# Tuning a nanobody against a HigA family antidote protein

The target is an addiction module HigA family antidote from Bacteroidota, the antitoxin half of a bacterial toxin–antitoxin pair. The binder is a 118-residue nanobody. All structures and binding effects described here are computed predictions, and none has been measured in an experiment.

Target sequence: MKRQMRNIHPGEILREEVIYANEISVTDAAEMLGISRQSLNKIIHEKSDITPEMSFRIAKVFGGTADIWANMQTKFNLQLAAEKTRELNLKPFDYKHSA

Starting nanobody: EVQLVESGGGLVQPGGSLTLSCAASGFTSSPVFMAWYRQAPGKKRELVAGVFLGGFANYMDSVKGRFTISRDNAKNSVYLQMNSLRAEDTAVYYCAAQQPGGGGEYYWGQGTLVTVSS

Computed backbone of the complex, before any changes:
Amino acid sequence: MKRQMRNIHPGEILREEVIYANEISVTDAAEMLGISRQSLNKIIHEKSDITPEMSFRIAKVFGGTADIWANMQTKFNLQLAAEKTRELNLKPFDYKHSA
Amino acid sequence: EVQLVESGGGLVQPGGSLTLSCAASGFTSSPVFMAWYRQAPGKKRELVAGVFLGGFANYMDSVKGRFTISRDNAKNSVYLQMNSLRAEDTAVYYCAAQQPGGGGEYYWGQGTLVTVSS
Repeated sequence: MKRQMRNIHPGEILREEVIYANEISVTDAAEMLGISRQSLNKIIHEKSDITPEMSFRIAKVFGGTADIWANMQTKFNLQLAAEKTRELNLKPFDYKHSA
Repeated sequence: EVQLVESGGGLVQPGGSLTLSCAASGFTSSPVFMAWYRQAPGKKRELVAGVFLGGFANYMDSVKGRFTISRDNAKNSVYLQMNSLRAEDTAVYYCAAQQPGGGGEYYWGQGTLVTVSS
């Protein structure tokens, strides 16, 4: 009933749709990606971003495209930033009245 | 042998709707990612929409709000509902799928032609 339009971190998709859905251990997934278990745990628990380089690794090993993974991260980060910026009450610069 | 078979293409007037279907067979498990690509004459093939195993969807900007991708995992099928069609949507539409452990490579259908013309 709810949650149709929530802000989704790509780590959730990697965790649920790829790793858990295919019964891959986090240890094995990290080895396939060429990173430590700790690094992968941070990503899939939404404590670290999927970098552009990691987007290519995930796409190569598990599927999707690097653009899809990178864009999910950017969308997540932009939605958070938009919420914070809205609370700041910033005012547009008036170019017609500047020196 | 893996096979992807598209259907539902045709001729439609601007503003019209079409539903594309793709049935996948020969996979040992449900594909992790299924997608629709399109290729207009003289242009490169481009991703239109993709959907992951649990239903998470991603769209190219020009089709957001007009197209909806969905999948039926029991049938290994993916669908593209296309509404408010425009002449620029004219293309051959290809179904694509990726399997876990396949090295990220795509399996492709033969394509279905969509023509949007008055």

Residues are numbered sequentially along each chain, without an antibody numbering scheme.

The starting design leans heavily on CDR2. Its F52 rests against the target's I68 and W69, and its F56 against the target's I13 and M72, all on helices. Between these phenylalanines, the binder's L53 and G54 make backbone hydrogen bonds to target E17. The binder also surrounds target I68 with F33 from CDR1, L47 from the framework and N58 from CDR2.

A target loop offers another foothold. Q98, in CDR3, lies against the loop's G63 and G64 and hydrogen-bonds to the backbone of G64, a residue that binder F33 also touches. Further along CDR3, P100 meets target N22. This design is the first lead, and each variant is made from, and compared with, the current lead.

1. Once N58R and G104Y are made together, the predicted interaction with the target is severely undermined. In the current lead, binder N58 sits against target I68, while G104 in CDR3 only grazes target A59 and K60. The variant cannot be placed reliably on the target, so there are no new contacts to inspect. Both substitutions add bulk and might crowd the interface, but their effects cannot be separated. Neither is kept.

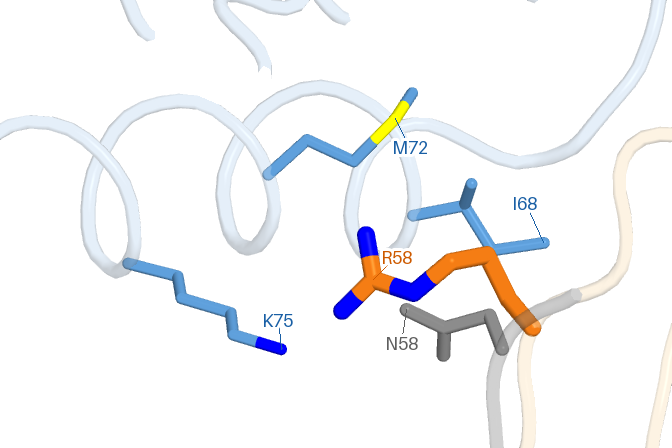
N58R near target I68, M72 and K75, with the old side chain in gray, the new one in orange and target residues in blue. The close-ups each come from a single predicted structure, whose polar contacts are dashed; the discussion ignores those that don't recur across predictions.

2. According to the prediction, the Y106F variant binds the target better than the current lead. The tyrosine at this CDR3 position only brushes target G64 and T65, whereas phenylalanine settles against T65. The two side chains differ by a hydroxyl group, and removing it plausibly lets the ring sit closer without taking a polar group out of water. Y106F is carried forward.

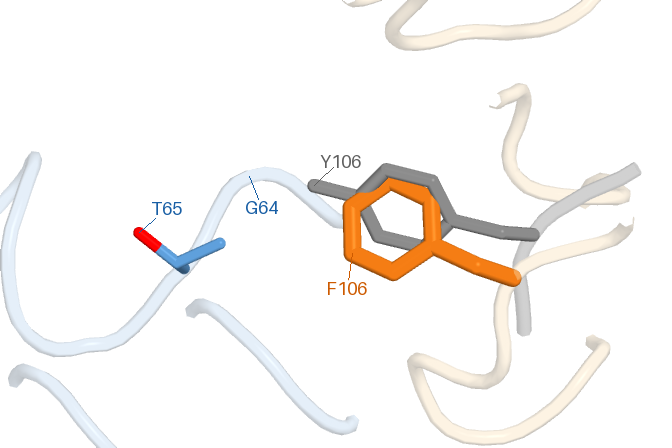
Y106F beside target G64 and T65.

3. For the variant combining L53N and F56K, predicted affinity is far lower than the current lead's. Before the change, binder L53 lightly touches target E17, and F56 lies against target I13, E17 and M72. Afterward, no dependable bound arrangement emerges. Making both of these hydrophobic CDR2 residues polar probably costs nonpolar packing, though this variant alone cannot show which matters more. The pair is dropped.

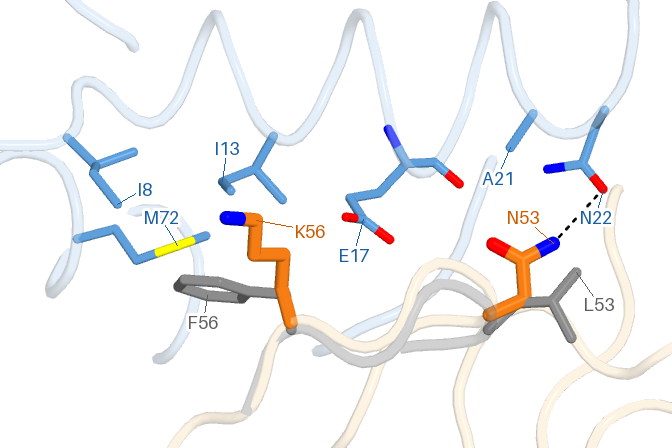
L53N and F56K with target I8, I13, E17, A21, N22 and M72.

4. It would seem from the prediction that F56K alone leaves affinity far lower. The lysine still reaches target I13 but gives up the ring's contacts with E17 and M72, and binder F52 also loses its packing against E17. A flexible chain with a charged tip appears to be a poor substitute for a broad ring on this largely hydrophobic patch. F56K does not need L53N to do serious damage, and F56 stays.

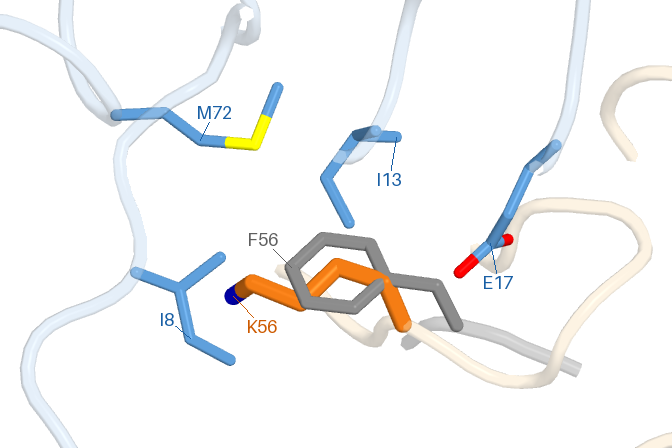
F56K among target I8, I13, E17 and M72.

5. The F106H variant's affinity is estimated to be lower than that of the current lead. Histidine loses the packing against target T65 and only skims G64. Binder Q98 also stops packing against G64, although F56 gains a contact with target I8. The smaller, more polar ring seems less suited to this loop, so F106 is retained.

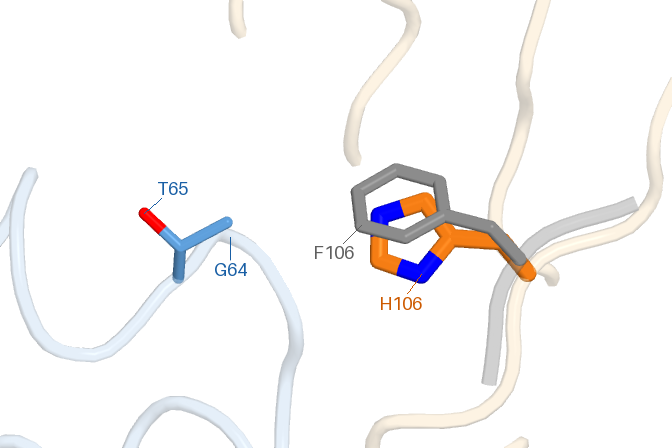
F106H beside target G64 and T65.

6. Once N58D is made, the modelled interaction is weakened. The asparagine rests on target I68, while the aspartate instead forms a salt bridge with target K75. Packing is also lost between binder F56 and target E17, binder Q98 and target G64, and binder F106 and target T65. The new charge pair apparently cannot pay for a looser fit across the interface, and the current lead stands.

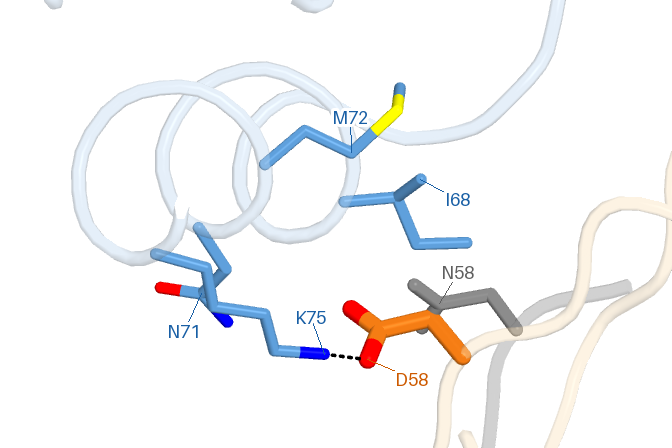
N58D with target I68, N71, M72 and K75.

7. According to the prediction, G54N binds far worse than the current lead. The glycine in CDR2 makes a backbone hydrogen bond to target E17, and with asparagine there the nanobody has no convincing placement on the target. A short polar side chain may disturb the loop without reaching a useful partner, but there are no contacts to confirm this. The substitution is discarded.

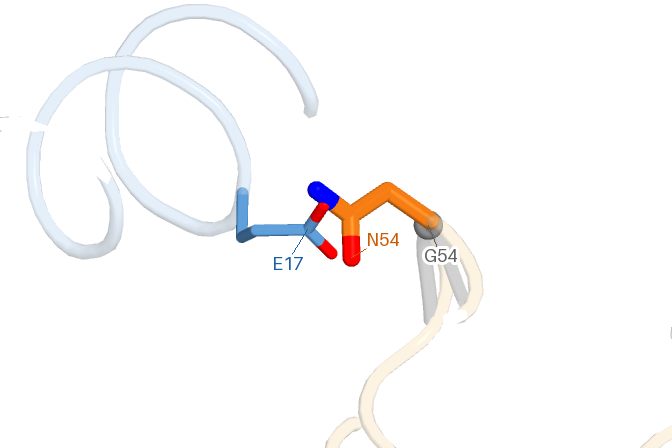
G54N laid onto the earlier design's pose, next to target E17.

8. For variant F106R, computed affinity is lower than the current lead's. Arginine trades the ring's packing against target T65 for a hydrogen bond to the backbone of target G64. As with histidine, binder Q98 loses its packing against G64. Phenylalanine outperforms tyrosine, histidine and arginine here, which suggests that a plain nonpolar face is worth more than hydrogen-bonding capacity. F106 remains.

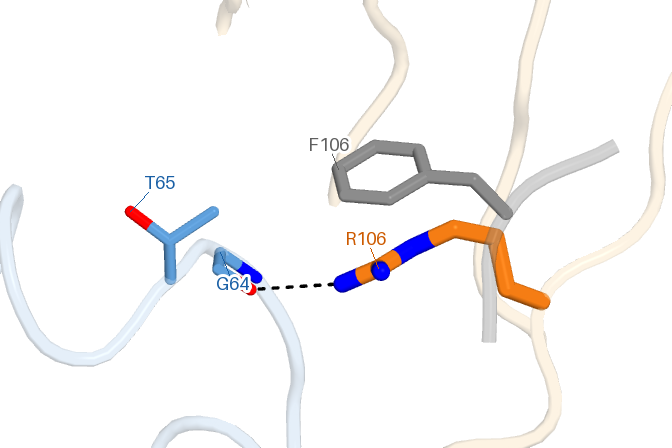
F106R beside target G64 and T65.

9. It would seem that Q98T leaves predicted affinity much lower. Yet threonine, like glutamine, lies against target G63 and G64 and hydrogen-bonds to the G64 backbone. Elsewhere, binder F52 loses target G64 and gains M72, while binder F56 gains target I8. These contacts do not explain so large a drop. The current lead keeps Q98.

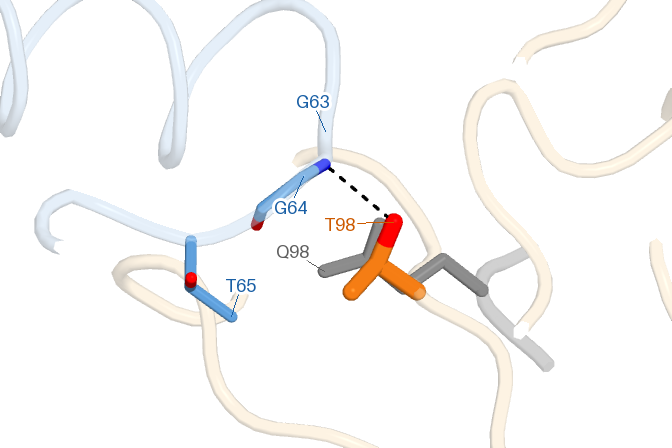
Q98T alongside target G63, G64 and T65.

10. The G54R variant's affinity is estimated to be higher than that of the current lead. Arginine keeps the backbone hydrogen bond to target E17, lies along E17, Y20 and A21, and engages target E16 through both a salt bridge and a hydrogen bond to its backbone. Nearby, binder L53 and F56 gain backbone hydrogen bonds to E17, and F56 reaches target I8. Unlike asparagine, arginine has the length to cover this stretch of helix and a charge that complements its acidic surface, which may explain their different results. G54R joins Y106F in the current lead.

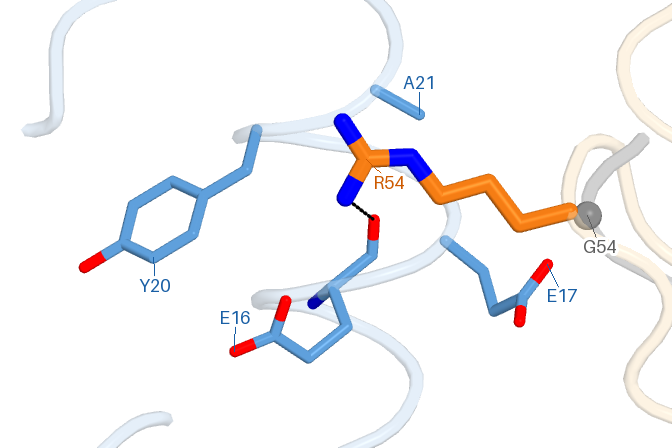
G54R with target E16, E17, Y20 and A21.

11. Once R54Q is made, the predicted interaction is undermined. Glutamine preserves the backbone hydrogen bond to target E17 and the packing against E17 and A21, but the links to E16 and Y20 disappear. Binder G55 also loses its backbone hydrogen bond to E17. This supports the idea that arginine's reach and positive charge matter, and R54 is kept.

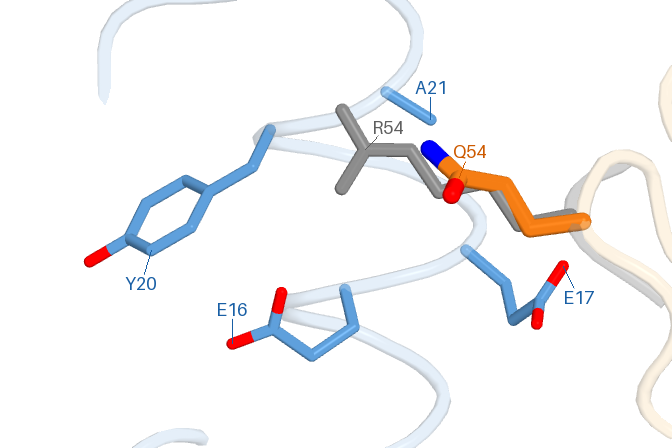
R54Q with target E16, E17, Y20 and A21.

12. According to the prediction, the F56S variant binds worse than the current lead. Serine keeps the packing and backbone hydrogen bond with target E17 and even adds a side-chain hydrogen bond to it. However, it no longer touches target I8, I13 or M72. As with lysine, the likely cost is leaving hydrophobic surface uncovered, so F56 stays.

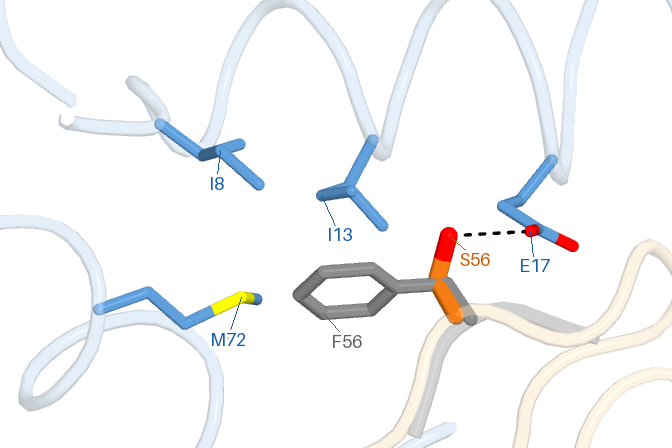
F56S among target I8, I13, E17 and M72.

13. For variant G104S, predicted affinity is similar to the current lead's. Serine, like glycine, makes only glancing contact with target A59 and K60. This part of CDR3 appears to sit at the rim of the interface, where a small side chain makes little difference. With no clear gain, G104S is not adopted.

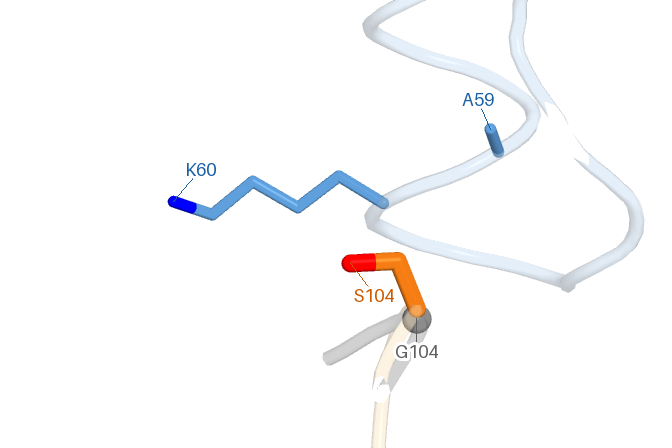
G104S near target A59 and K60.

14. It would seem that S30R and N58V together leave computed affinity higher. Position 30, in CDR1, has no lasting contact with the target as either serine or arginine. In the current lead, N58 only brushes target I68 and M72, whereas valine fits against I68. Binder F52, meanwhile, loses its contact with target G64. A compact hydrophobic side chain beside an isoleucine is a reasonable explanation for the gain, but neither substitution is tested alone, so the credit belongs to the pair. Both are carried forward.

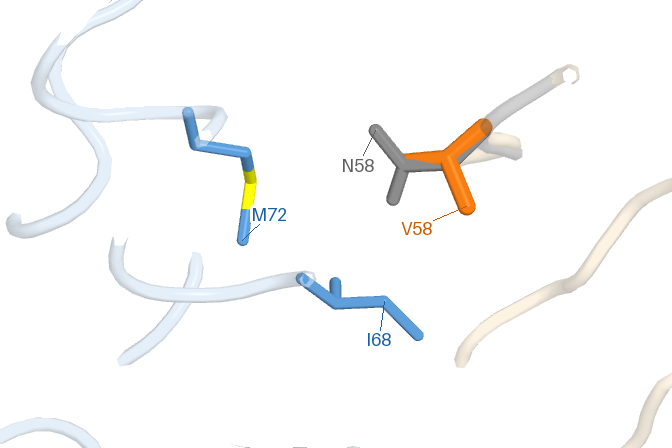
N58V beside target I68 and M72.

15. The F52N variant's affinity is estimated to be far below that of the current lead. Binder F52 spans target I13, E17, I68 and W69, bridging the helices at the heart of the site. With asparagine in its place, the bound position becomes too uncertain to interpret. A small amide probably cannot fill the mostly nonpolar space that the ring occupies. F52 is retained.

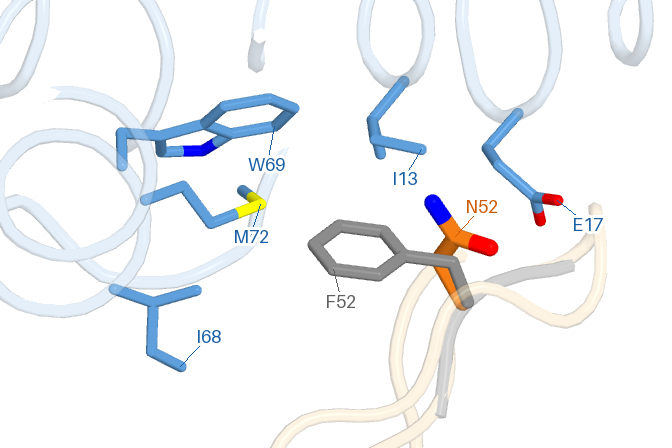
F52N laid onto the earlier design's pose, with target I13, E17, I68, W69 and M72.

16. Once F52L is made, the modelled interaction is greatly weakened. Leucine still touches target E17 but loses I13, I68 and W69, and binder F56 slips away from target I8. Since leucine is itself hydrophobic, the position seems to need the size and flat shape of the ring as well. The current lead is unchanged.

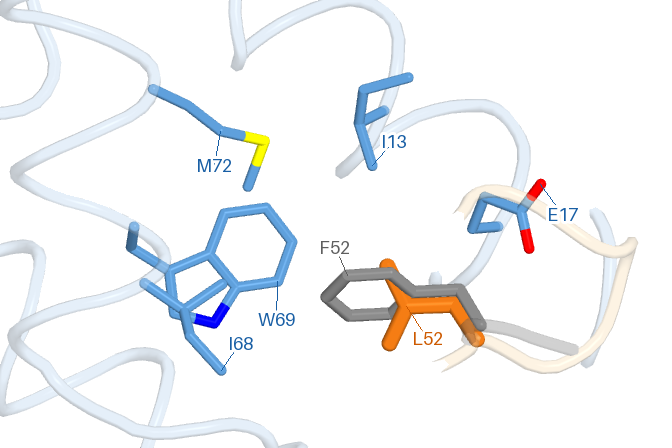
F52L among target I13, E17, I68, W69 and M72.

17. According to the prediction, L53I binds about as well as the current lead. The backbone hydrogen bond to target E17 survives, while packing shifts from target A21 to E17 and binder G55 loses its own backbone bond to E17. These similarly sized hydrophobic residues appear roughly interchangeable here, and L53 stays.

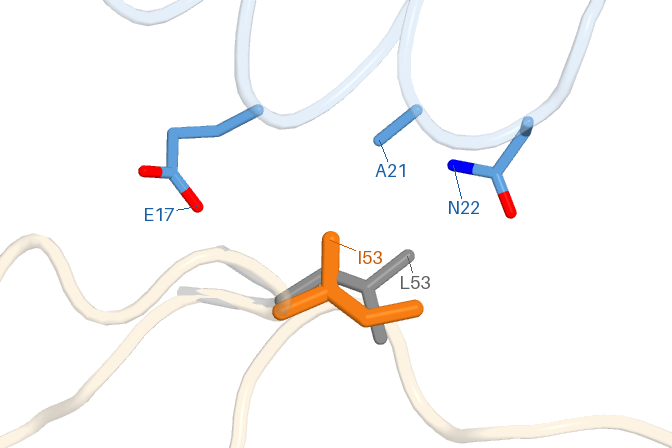
L53I near target E17, A21 and N22.

The best design of the series is variant 14, which carries S30R, G54R, N58V and Y106F. It is predicted to bind far better than the starting nanobody, and its interface is modelled with confidence.

Final nanobody: EVQLVESGGGLVQPGGSLTLSCAASGFTSRPVFMAWYRQAPGKKRELVAGVFLRGFAVYMDSVKGRFTISRDNAKNSVYLQMNSLRAEDTAVYYCAAQQPGGGGEFYWGQGTLVTVSS

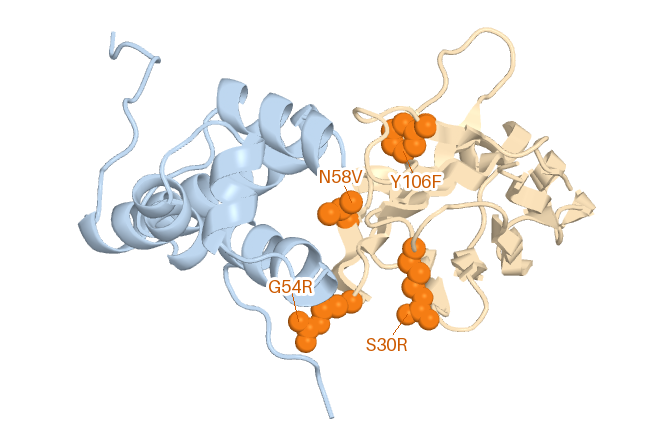
The final complex, with the target in pale blue, the binder in pale orange and the side chains changed by S30R, G54R, N58V and Y106F as orange spheres.

What does this target want from a binder? The predictions favor an aromatic core in CDR2, with F52 against target I13, E17, I68 and W69, and F56 against target I8, I13, E17 and M72. Binder F33, L47 and V58 complete a hydrophobic collar around target I68, although valine's benefit is seen only alongside S30R. The backbone of binder residues 53 to 56 hydrogen-bonds to target E17, and the long, positive R54 extends that grip to E16.

At the target's G63 to T65 loop, the predictions favor glutamine at binder position 98 and a nonpolar ring at 106. Conservative changes are tolerated at binder positions 53 and 104. Framework K64 lies near the target's K75, a possible source of repulsion that no variant tests.

The changes to avoid, on this computed evidence, are replacing the rings at binder positions 52 and 56 with smaller or polar side chains, putting asparagine or glutamine at 54, shortening Q98 to threonine, and making 106 more polar. A new hydrogen bond or salt bridge also deserves a check for what it displaces: N58D, F106R and F56S each add one while giving up packing, and each is predicted to bind less well.